A phenylalanine, following a proline and a tyrosine in a loop, was the most distinctive residue of the site considered here. The target was a DRBM domain-containing protein from Pentapetalae, and the binder was an antibody Fv.

Target sequence: MFKSNLQNFCQSKSWLLPKYSTTKEGYDHCPLFKASVIVNGATYNTPYFSKSSKDAQNLVAELALEHLTEWRMFG

Starting design: VH: QVQLVESGGGVVKPGGSLRVSCVVSGFTFEGARMHWVRQAPGKGLEWVSSISGQKLSPNYAESVKGRFTISRDNAKNSLYLQMNSLRAEDTAVYYCARSVFIPPFLLPFEPWGQGTLVTVSS VL: QAVVTQPPSVSGAPGQRVIISCTGSGSFFLELNGVHWYQQLPGTAPKLLIYGANNRPSGVPDRFSGSKSGTSASLAITGLQAEDEADYYCQSYMLDGREVFGGGTKLTVL

Computed backbone of the complex, before any changes:
Amino acid sequence: MFKSNLQNFCQSKSWLLPKYSTTKEGYDHCPLFKASVIVNGATYNTPYFSKSSKDAQNLVAELALEHLTEWRMFG
Amino acid sequence: QVQLVESGGGVVKPGGSLRVSCVVSGFTFEGARMHWVRQAPGKGLEWVSSISGQKLSPNYAESVKGRFTISRDNAKNSLYLQMNSLRAEDTAVYYCARSVFIPPFLLPFEPWGQGTLVTVSS
Amino acid sequence: QAVVTQPPSVSGAPGQRVIISCTGSGSFFLELNGVHWYQQLPGTAPKLLIYGANNRPSGVPDRFSGSKSGTSASLAITGLQAEDEADYYCQSYMLDGREVFGGGTKLTVL
Repeated sequence: MFKSNLQNFCQSKSWLLPKYSTTKEGYDHCPLFKASVIVNGATYNTPYFSKSSKDAQNLVAELALEHLTEWRMFG
Repeated sequence: QVQLVESGGGVVKPGGSLRVSCVVSGFTFEGARMHWVRQAPGKGLEWVSSISGQKLSPNYAESVKGRFTISRDNAKNSLYLQMNSLRAEDTAVYYCARSVFIPPFLLPFEPWGQGTLVTVSS
Repeated sequence: QAVVTQPPSVSGAPGQRVIISCTGSGSFFLELNGVHWYQQLPGTAPKLLIYGANNRPSGVPDRFSGSKSGTSASLAITGLQAEDEADYYCQSYMLDGREVFGGGTKLTVL
């Protein structure tokens, strides 16, 4: 959901589509994931581990979207 | 200046309900992540619940899940915690706090309110 | 049982250095880069002291510093002053995004 919302936001601004990456840590049977996304030249990273790559990417998309839609950017 | 002011604390019997509130000023509330943290008398800090400014599902500490509900009213710059089925161990000062996203990955709590006391006692 | 462990108390004389540790207990994997520190003076709300392991907000004296080594984060206080007498908490995240605080450390200035 948040990945789609971030993509739509970027398209509405005529920006390049978001570019994600993920890093796996932890144990093979209990893997831990982090994600990054690049939006309009800025890098956002997850602040905590997720149990899946999908969840990590959705988290970082949410955080990026929150920052990019922050009201003080319009001031 | 940024301010967070809690209210609605009081004395309630076990099994009862109470709603505490946090009114904010000095920043644009509707985009901010908000939190409730409690502190039992003489004890440490315990995170209770968080809610994002976006339409993200709230998150709860296991000890309150199913009994407490976090909510917000962006038009009123207000954060709420509805506490049901209260127990003696819920007795605490309840603080609200904002987290600030510091790119690329940090979400520290800044600032905190002054707290409101909830006492669960027969 | 705290998931994140701190010493219950530390003490030092004025001018000395003290160190407060923050460590995951059991199998908890502590993300050191996301550890934050808070100072709680008696009768007051917590205040952000250090964020992201080693970053100091504006207005916090430089005698407060954070570090990470091995599996622990640490808060160091040098040039200890009477007004540093407080409780200190570290904060981290659990896997599912829930927040967690260490058990807290009471600092006594002798």

All changes in binding were estimated from computed structures, and none was checked by experiment. Binder residues are marked HC (heavy chain) or LC (light chain) and numbered sequentially along each chain; unmarked residues belong to the target. The starting design could not be placed reliably on the target.

The first mutant had tyrosine in place of HC Leu56 and arginine in place of HC Leu107, and its predicted affinity decreased. The substitutions lay in CDR-H2 and CDR-H3, but no dependable contacts were available to explain the loss. Both were dropped.

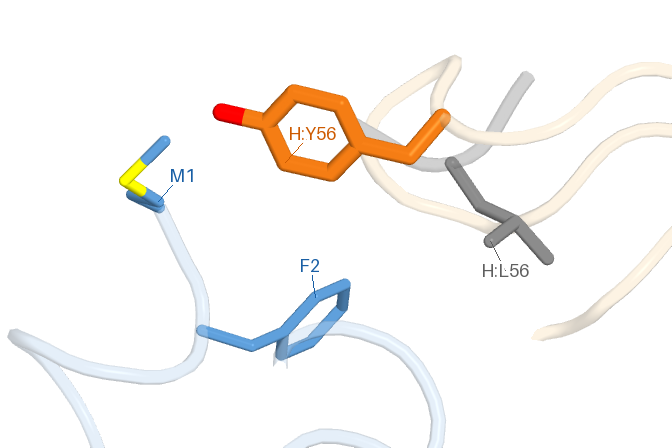
Tyrosine (new, orange) in place of HC Leu56 (old, gray), with target Met1 and Phe2 (blue). Here and below, any dashes link polar atoms that lie close in one sampled model; some don't hold up in repeat predictions, and the text doesn't count them.

Serine in place of HC Gly31, with asparagine in place of HC Gln54, left predicted affinity about the same. The binding mode stayed uncertain after these modest changes to CDR-H1 and CDR-H2, and neither was kept.

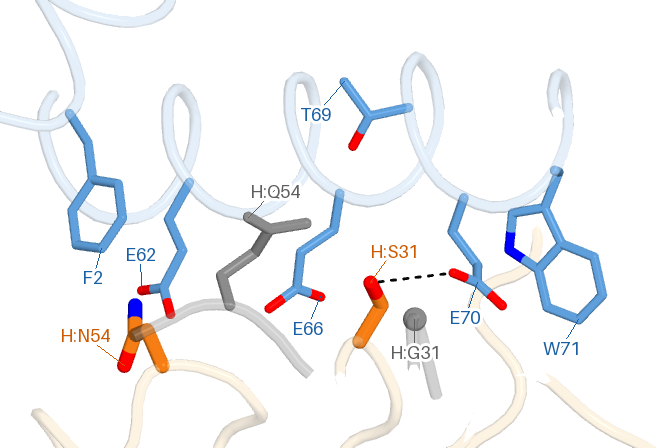
Serine at HC 31 and asparagine at HC 54, with target Phe2, Glu62, Glu66 and Trp71.

Aspartate in place of HC Leu56 and leucine in place of LC Phe29 also made little difference to predicted affinity. No clear arrangement of the complex emerged, and the starting design stood.

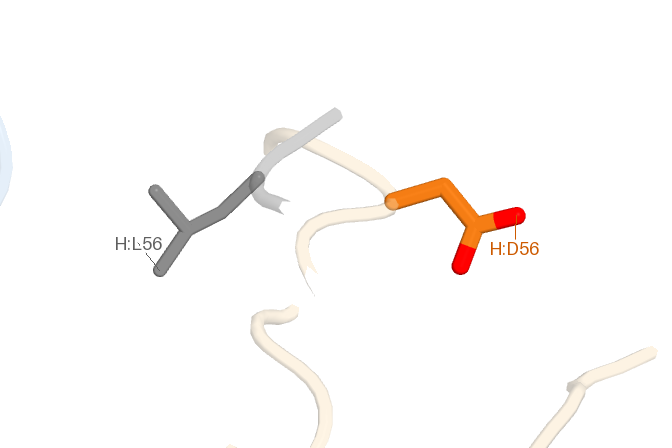
Aspartate in place of HC Leu56.

Tried alone, leucine in place of LC Phe29 left predicted affinity essentially unchanged. This CDR-L1 mutant likewise offered no interpretable interface and was set aside.

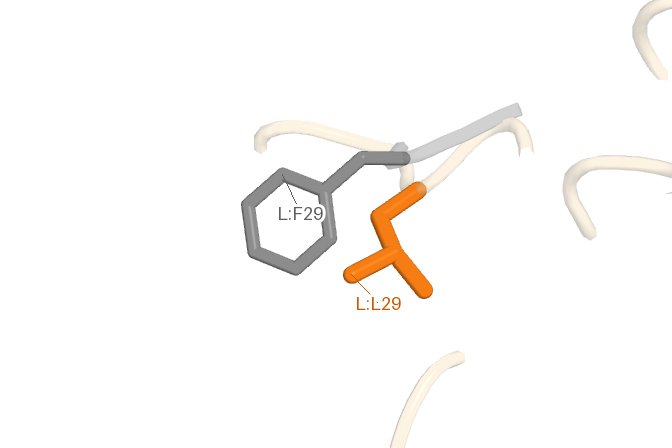
Leucine in place of LC Phe29.

With tyrosine in place of LC Phe28, predicted affinity increased. The antibody now took a defined position, with this CDR-L1 ring against target Leu32 and Phe49, a nonpolar surface suited to an aromatic side chain. Why the added hydroxyl helped was not evident from the contacts. This mutant became the best design so far.

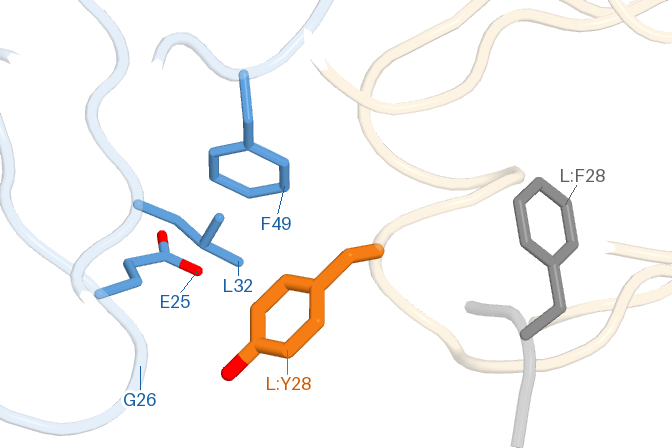
Tyrosine in place of LC Phe28, with target Glu25, Gly26, Leu32 and Phe49.

Tyrosine in place of HC Arg33 decreased predicted affinity. The CDR-H1 arginine had formed salt bridges with target Glu62 and Glu66 and rested against Leu63; without it, the binding mode became uncertain again. A neutral ring probably could not replace a positive charge beside this acidic helix, and arginine stayed.

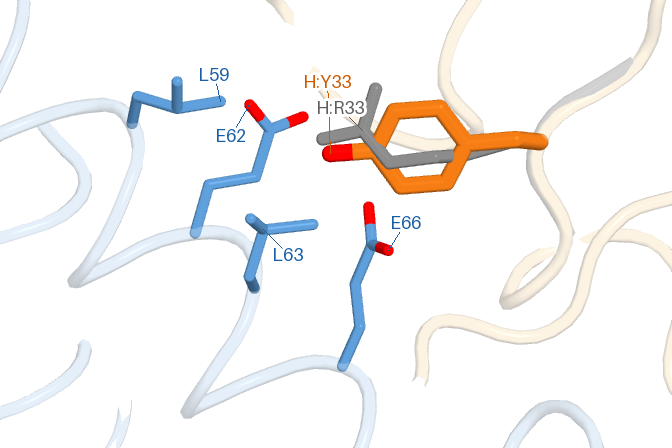
Tyrosine in place of HC Arg33, with target Leu59, Glu62, Leu63 and Glu66.

The next mutant combined aspartate in place of HC Gly31 with serine in place of LC Tyr28, and predicted affinity decreased. The glycine had grazed target Glu66, while the tyrosine had covered Leu32 and Phe49. Charge repulsion or loss of the ring could have been responsible, but the mutant had no reliable placement to inspect. It was discarded.

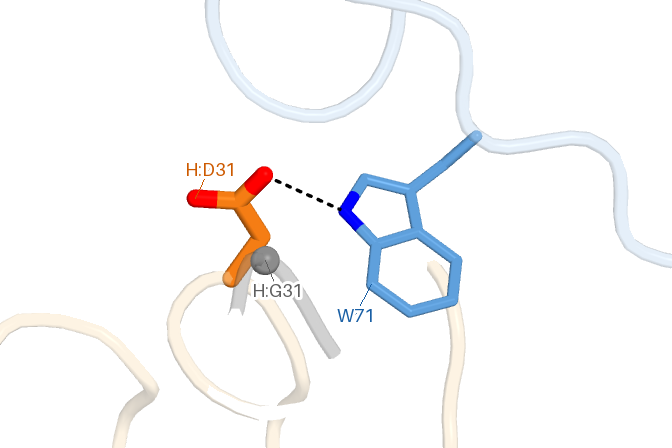
Aspartate in place of HC Gly31, with target Trp71.

Threonine in place of HC Phe105 brought an increase in predicted affinity and was carried forward. The CDR-H3 phenylalanine had leaned on target Asn45 and Pro47, whereas threonine hydrogen-bonded to the backbone of Thr46. Here, at the end of a strand, a small polar partner apparently suited the target better than a large ring.

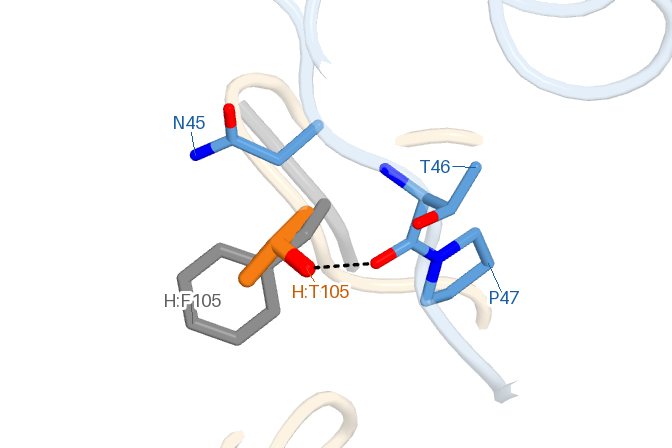
Threonine in place of HC Phe105, with target Asn45, Thr46 and Pro47.

Alanine in place of HC Gly31 and tyrosine in place of HC Leu106 together increased predicted affinity, and both were retained. The contacts did not explain the gain. Alanine, like glycine, only brushed target Glu66, and neither residue at HC 106 touched the target consistently.

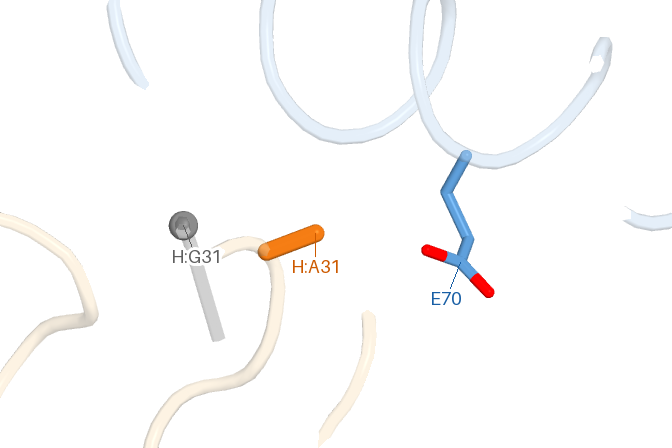
Alanine in place of HC Gly31, with target Glu70.

With glutamate in place of HC Leu107 and arginine in place of LC Leu95, predicted affinity decreased sharply. HC Leu107 had lain against target Pro47 and Leu63, whereas glutamate put a negative charge near Glu66. In CDR-L3, LC Leu95 had reached Leu32, Phe49, Ser50 and Lys51, but arginine kept only Leu32. The antibody shifted, gaining contacts with Glu70 and Phe74 but losing the salt bridge from HC Arg33 to Glu66 and a backbone hydrogen bond from LC Asp96 to Phe49. Either new charge may have been at fault, and neither was kept.

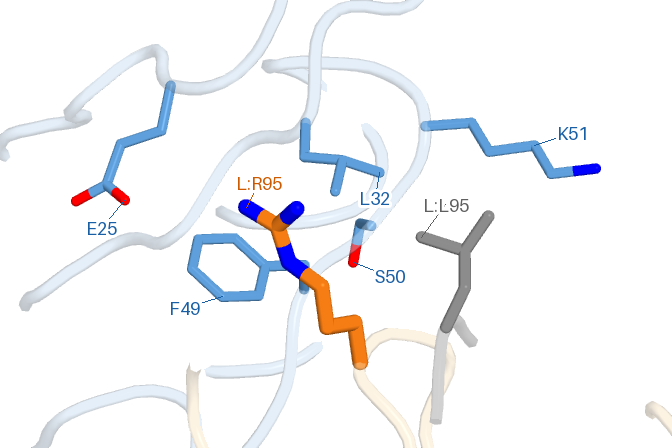
Arginine in place of LC Leu95, with target Leu32, Phe49, Ser50 and Lys51.

Phenylalanine in place of HC Leu107, paired with glutamate in place of LC Leu95, also caused a large decrease in predicted affinity. The ring met target Leu63 but lost Pro47, and the glutamate merely skimmed Leu32, Tyr48 and Phe49. Although HC Phe101 gained His67, HC Pro103 left Tyr44 and the LC Asp96 backbone bond broke again. The leucines, which were retained, plausibly offered a better combination of shape and nonpolar surface.

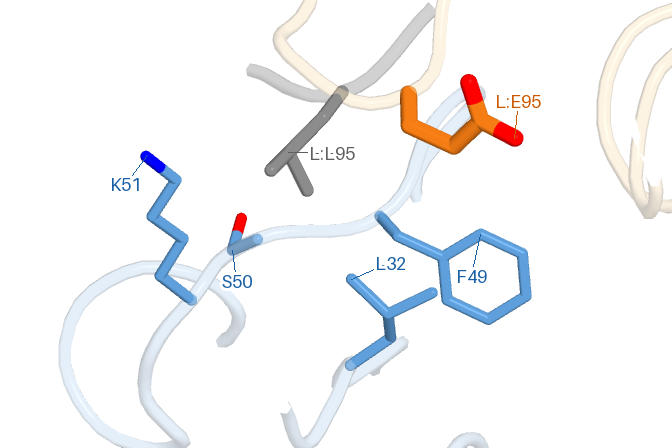
Glutamate in place of LC Leu95, with target Leu32, Phe49, Ser50 and Lys51.

Tyrosine in place of HC Gly53 and lysine in place of LC Leu32 increased predicted affinity. Neither original residue had made lasting contact. The tyrosine now rested on target Phe2, while the lysine formed a salt bridge with Glu25, lay against Phe49 and hydrogen-bonded through its backbone to Lys34. Together these gains seemed to outweigh the loss of the bridge from HC Arg33 to Glu66, and the mutant became the best design so far.

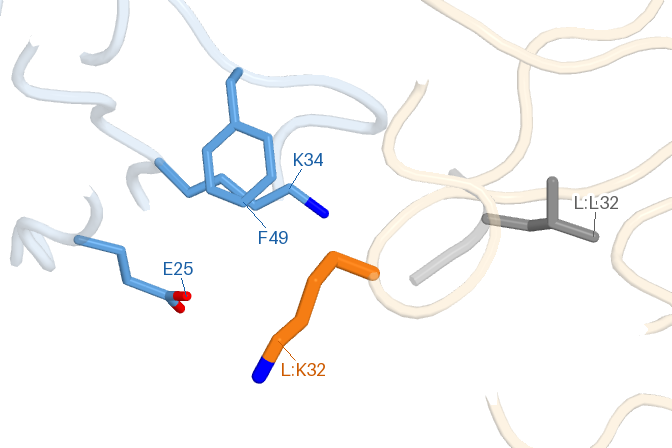
Lysine in place of LC Leu32, with target Glu25, Lys34 and Phe49.

For the mutant with phenylalanine in place of HC Leu107 and isoleucine in place of LC Lys32, predicted affinity decreased greatly. The complex could no longer be modeled with confidence. Isoleucine could not pair with target Glu25, and the ring may have fitted poorly by Pro47 and Leu63, but their effects were not separated. Both were rejected.

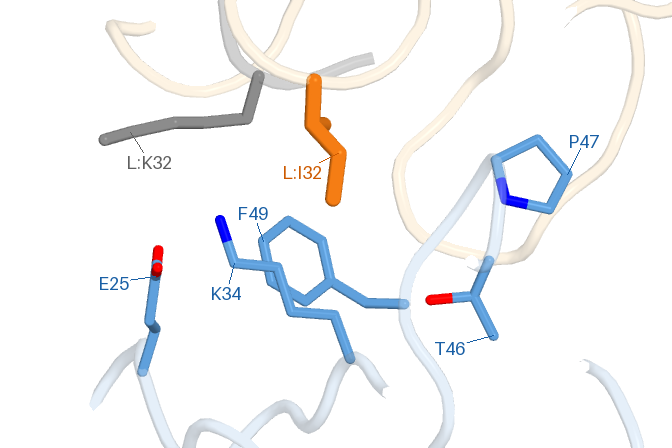
Isoleucine in place of LC Lys32, with target Glu25, Lys34, Pro47 and Phe49.

Glutamine in place of HC Pro104 and isoleucine in place of LC Asn33 produced a steep decrease in predicted affinity. Glutamine preserved the backbone hydrogen bond with target Asn45 and added contact with Tyr44. Isoleucine stayed against Tyr48 and Phe49 but gave up asparagine's hydrogen bond to Lys34. Elsewhere, some bonds formed and others broke, and HC Tyr53 left Phe2. Losing either the Lys34 bond or proline's rigidity may have mattered, and the mutant was abandoned.

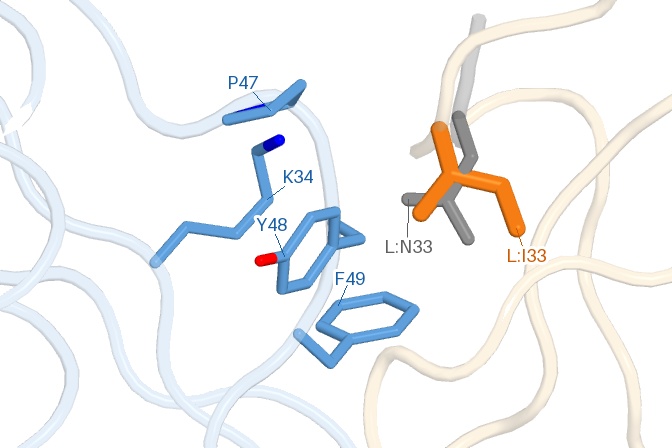
Isoleucine in place of LC Asn33, with target Lys34, Pro47, Tyr48 and Phe49.

With leucine in place of HC Phe27 and lysine in place of LC Gly97, predicted affinity held roughly level. Both residues at HC 27 made only glancing contact with target Phe74. Lysine engaged Tyr48 more fully than glycine had, perhaps offsetting the loss of hydrogen bonds from HC Arg33 to Tyr48 and from LC Asp96 to Phe49 and Lys51. The best design so far was unchanged.

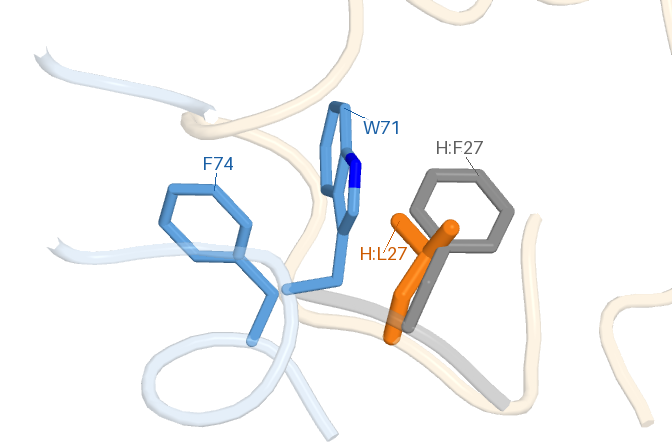
Leucine in place of HC Phe27, with target Trp71 and Phe74.

Methionine in place of HC Tyr53 and proline in place of LC Gly97 increased predicted affinity, and both were kept. The flexible methionine reached target Glu62 as well as Phe2. Proline lost glycine's faint contact with Tyr48 and Phe49, so any benefit was probably indirect, such as stiffening CDR-L3. HC Arg33 traded its Tyr48 hydrogen bond for the Glu66 salt bridge, and HC Phe101 engaged Glu66 and His67, while LC Leu95 withdrew from Phe49 and Ser50. The pair thus appeared to improve the fit along the helix at some cost along the loop.

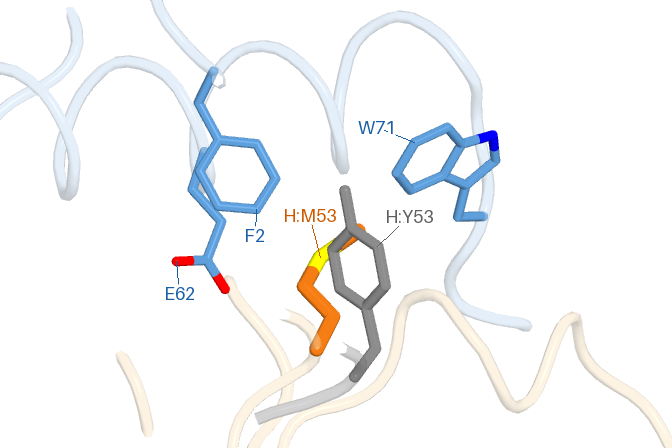
Methionine in place of HC Tyr53, with target Phe2, Glu62 and Trp71.

This mutant was the best overall, with a confidently modeled interface and predicted affinity far above that of the starting design. It carried HC Ala31, HC Met53, HC Thr105, HC Tyr106, LC Tyr28, LC Lys32 and LC Pro97.

Final design: VH: QVQLVESGGGVVKPGGSLRVSCVVSGFTFEAARMHWVRQAPGKGLEWVSSISMQKLSPNYAESVKGRFTISRDNAKNSLYLQMNSLRAEDTAVYYCARSVFIPPTYLPFEPWGQGTLVTVSS VL: QAVVTQPPSVSGAPGQRVIISCTGSGSYFLEKNGVHWYQQLPGTAPKLLIYGANNRPSGVPDRFSGSKSGTSASLAITGLQAEDEADYYCQSYMLDPREVFGGGTKLTVL

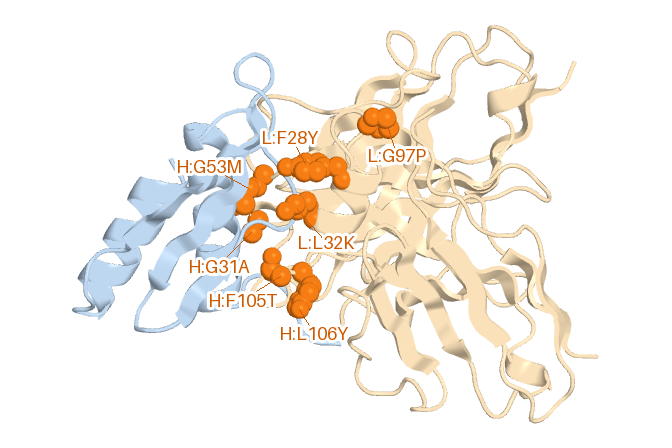
The final complex, with the target pale blue, the binder pale orange and side chains that differ from the start as orange spheres.

The predictions favored a binder that surrounded target Phe49 and Leu32 with aromatic rings at LC 28 and LC 29 and leucine at LC 95, while LC Tyr93 and LC Arg98 held Tyr48. Polar partners bordered this patch: lysine at LC 32 for Glu25 and asparagine at LC 33 for Lys34. Along the helices, the models preferred arginine at HC 33 for Glu62 and Glu66, with nonpolar side chains at HC 53 for Phe2 and HC 101 for Leu63 and His67. Between these regions, proline at HC 104 and a small polar residue at HC 105 bonded to the target backbone, and leucine at HC 107 covered Pro47. The predictions argued against an aromatic ring at HC 33 or HC 105. On the less direct evidence of paired substitutions, they also disfavored charge at LC 95, an acid or ring at HC 107, serine at LC 28, an acid at HC 31, and isoleucine at LC 32 or LC 33.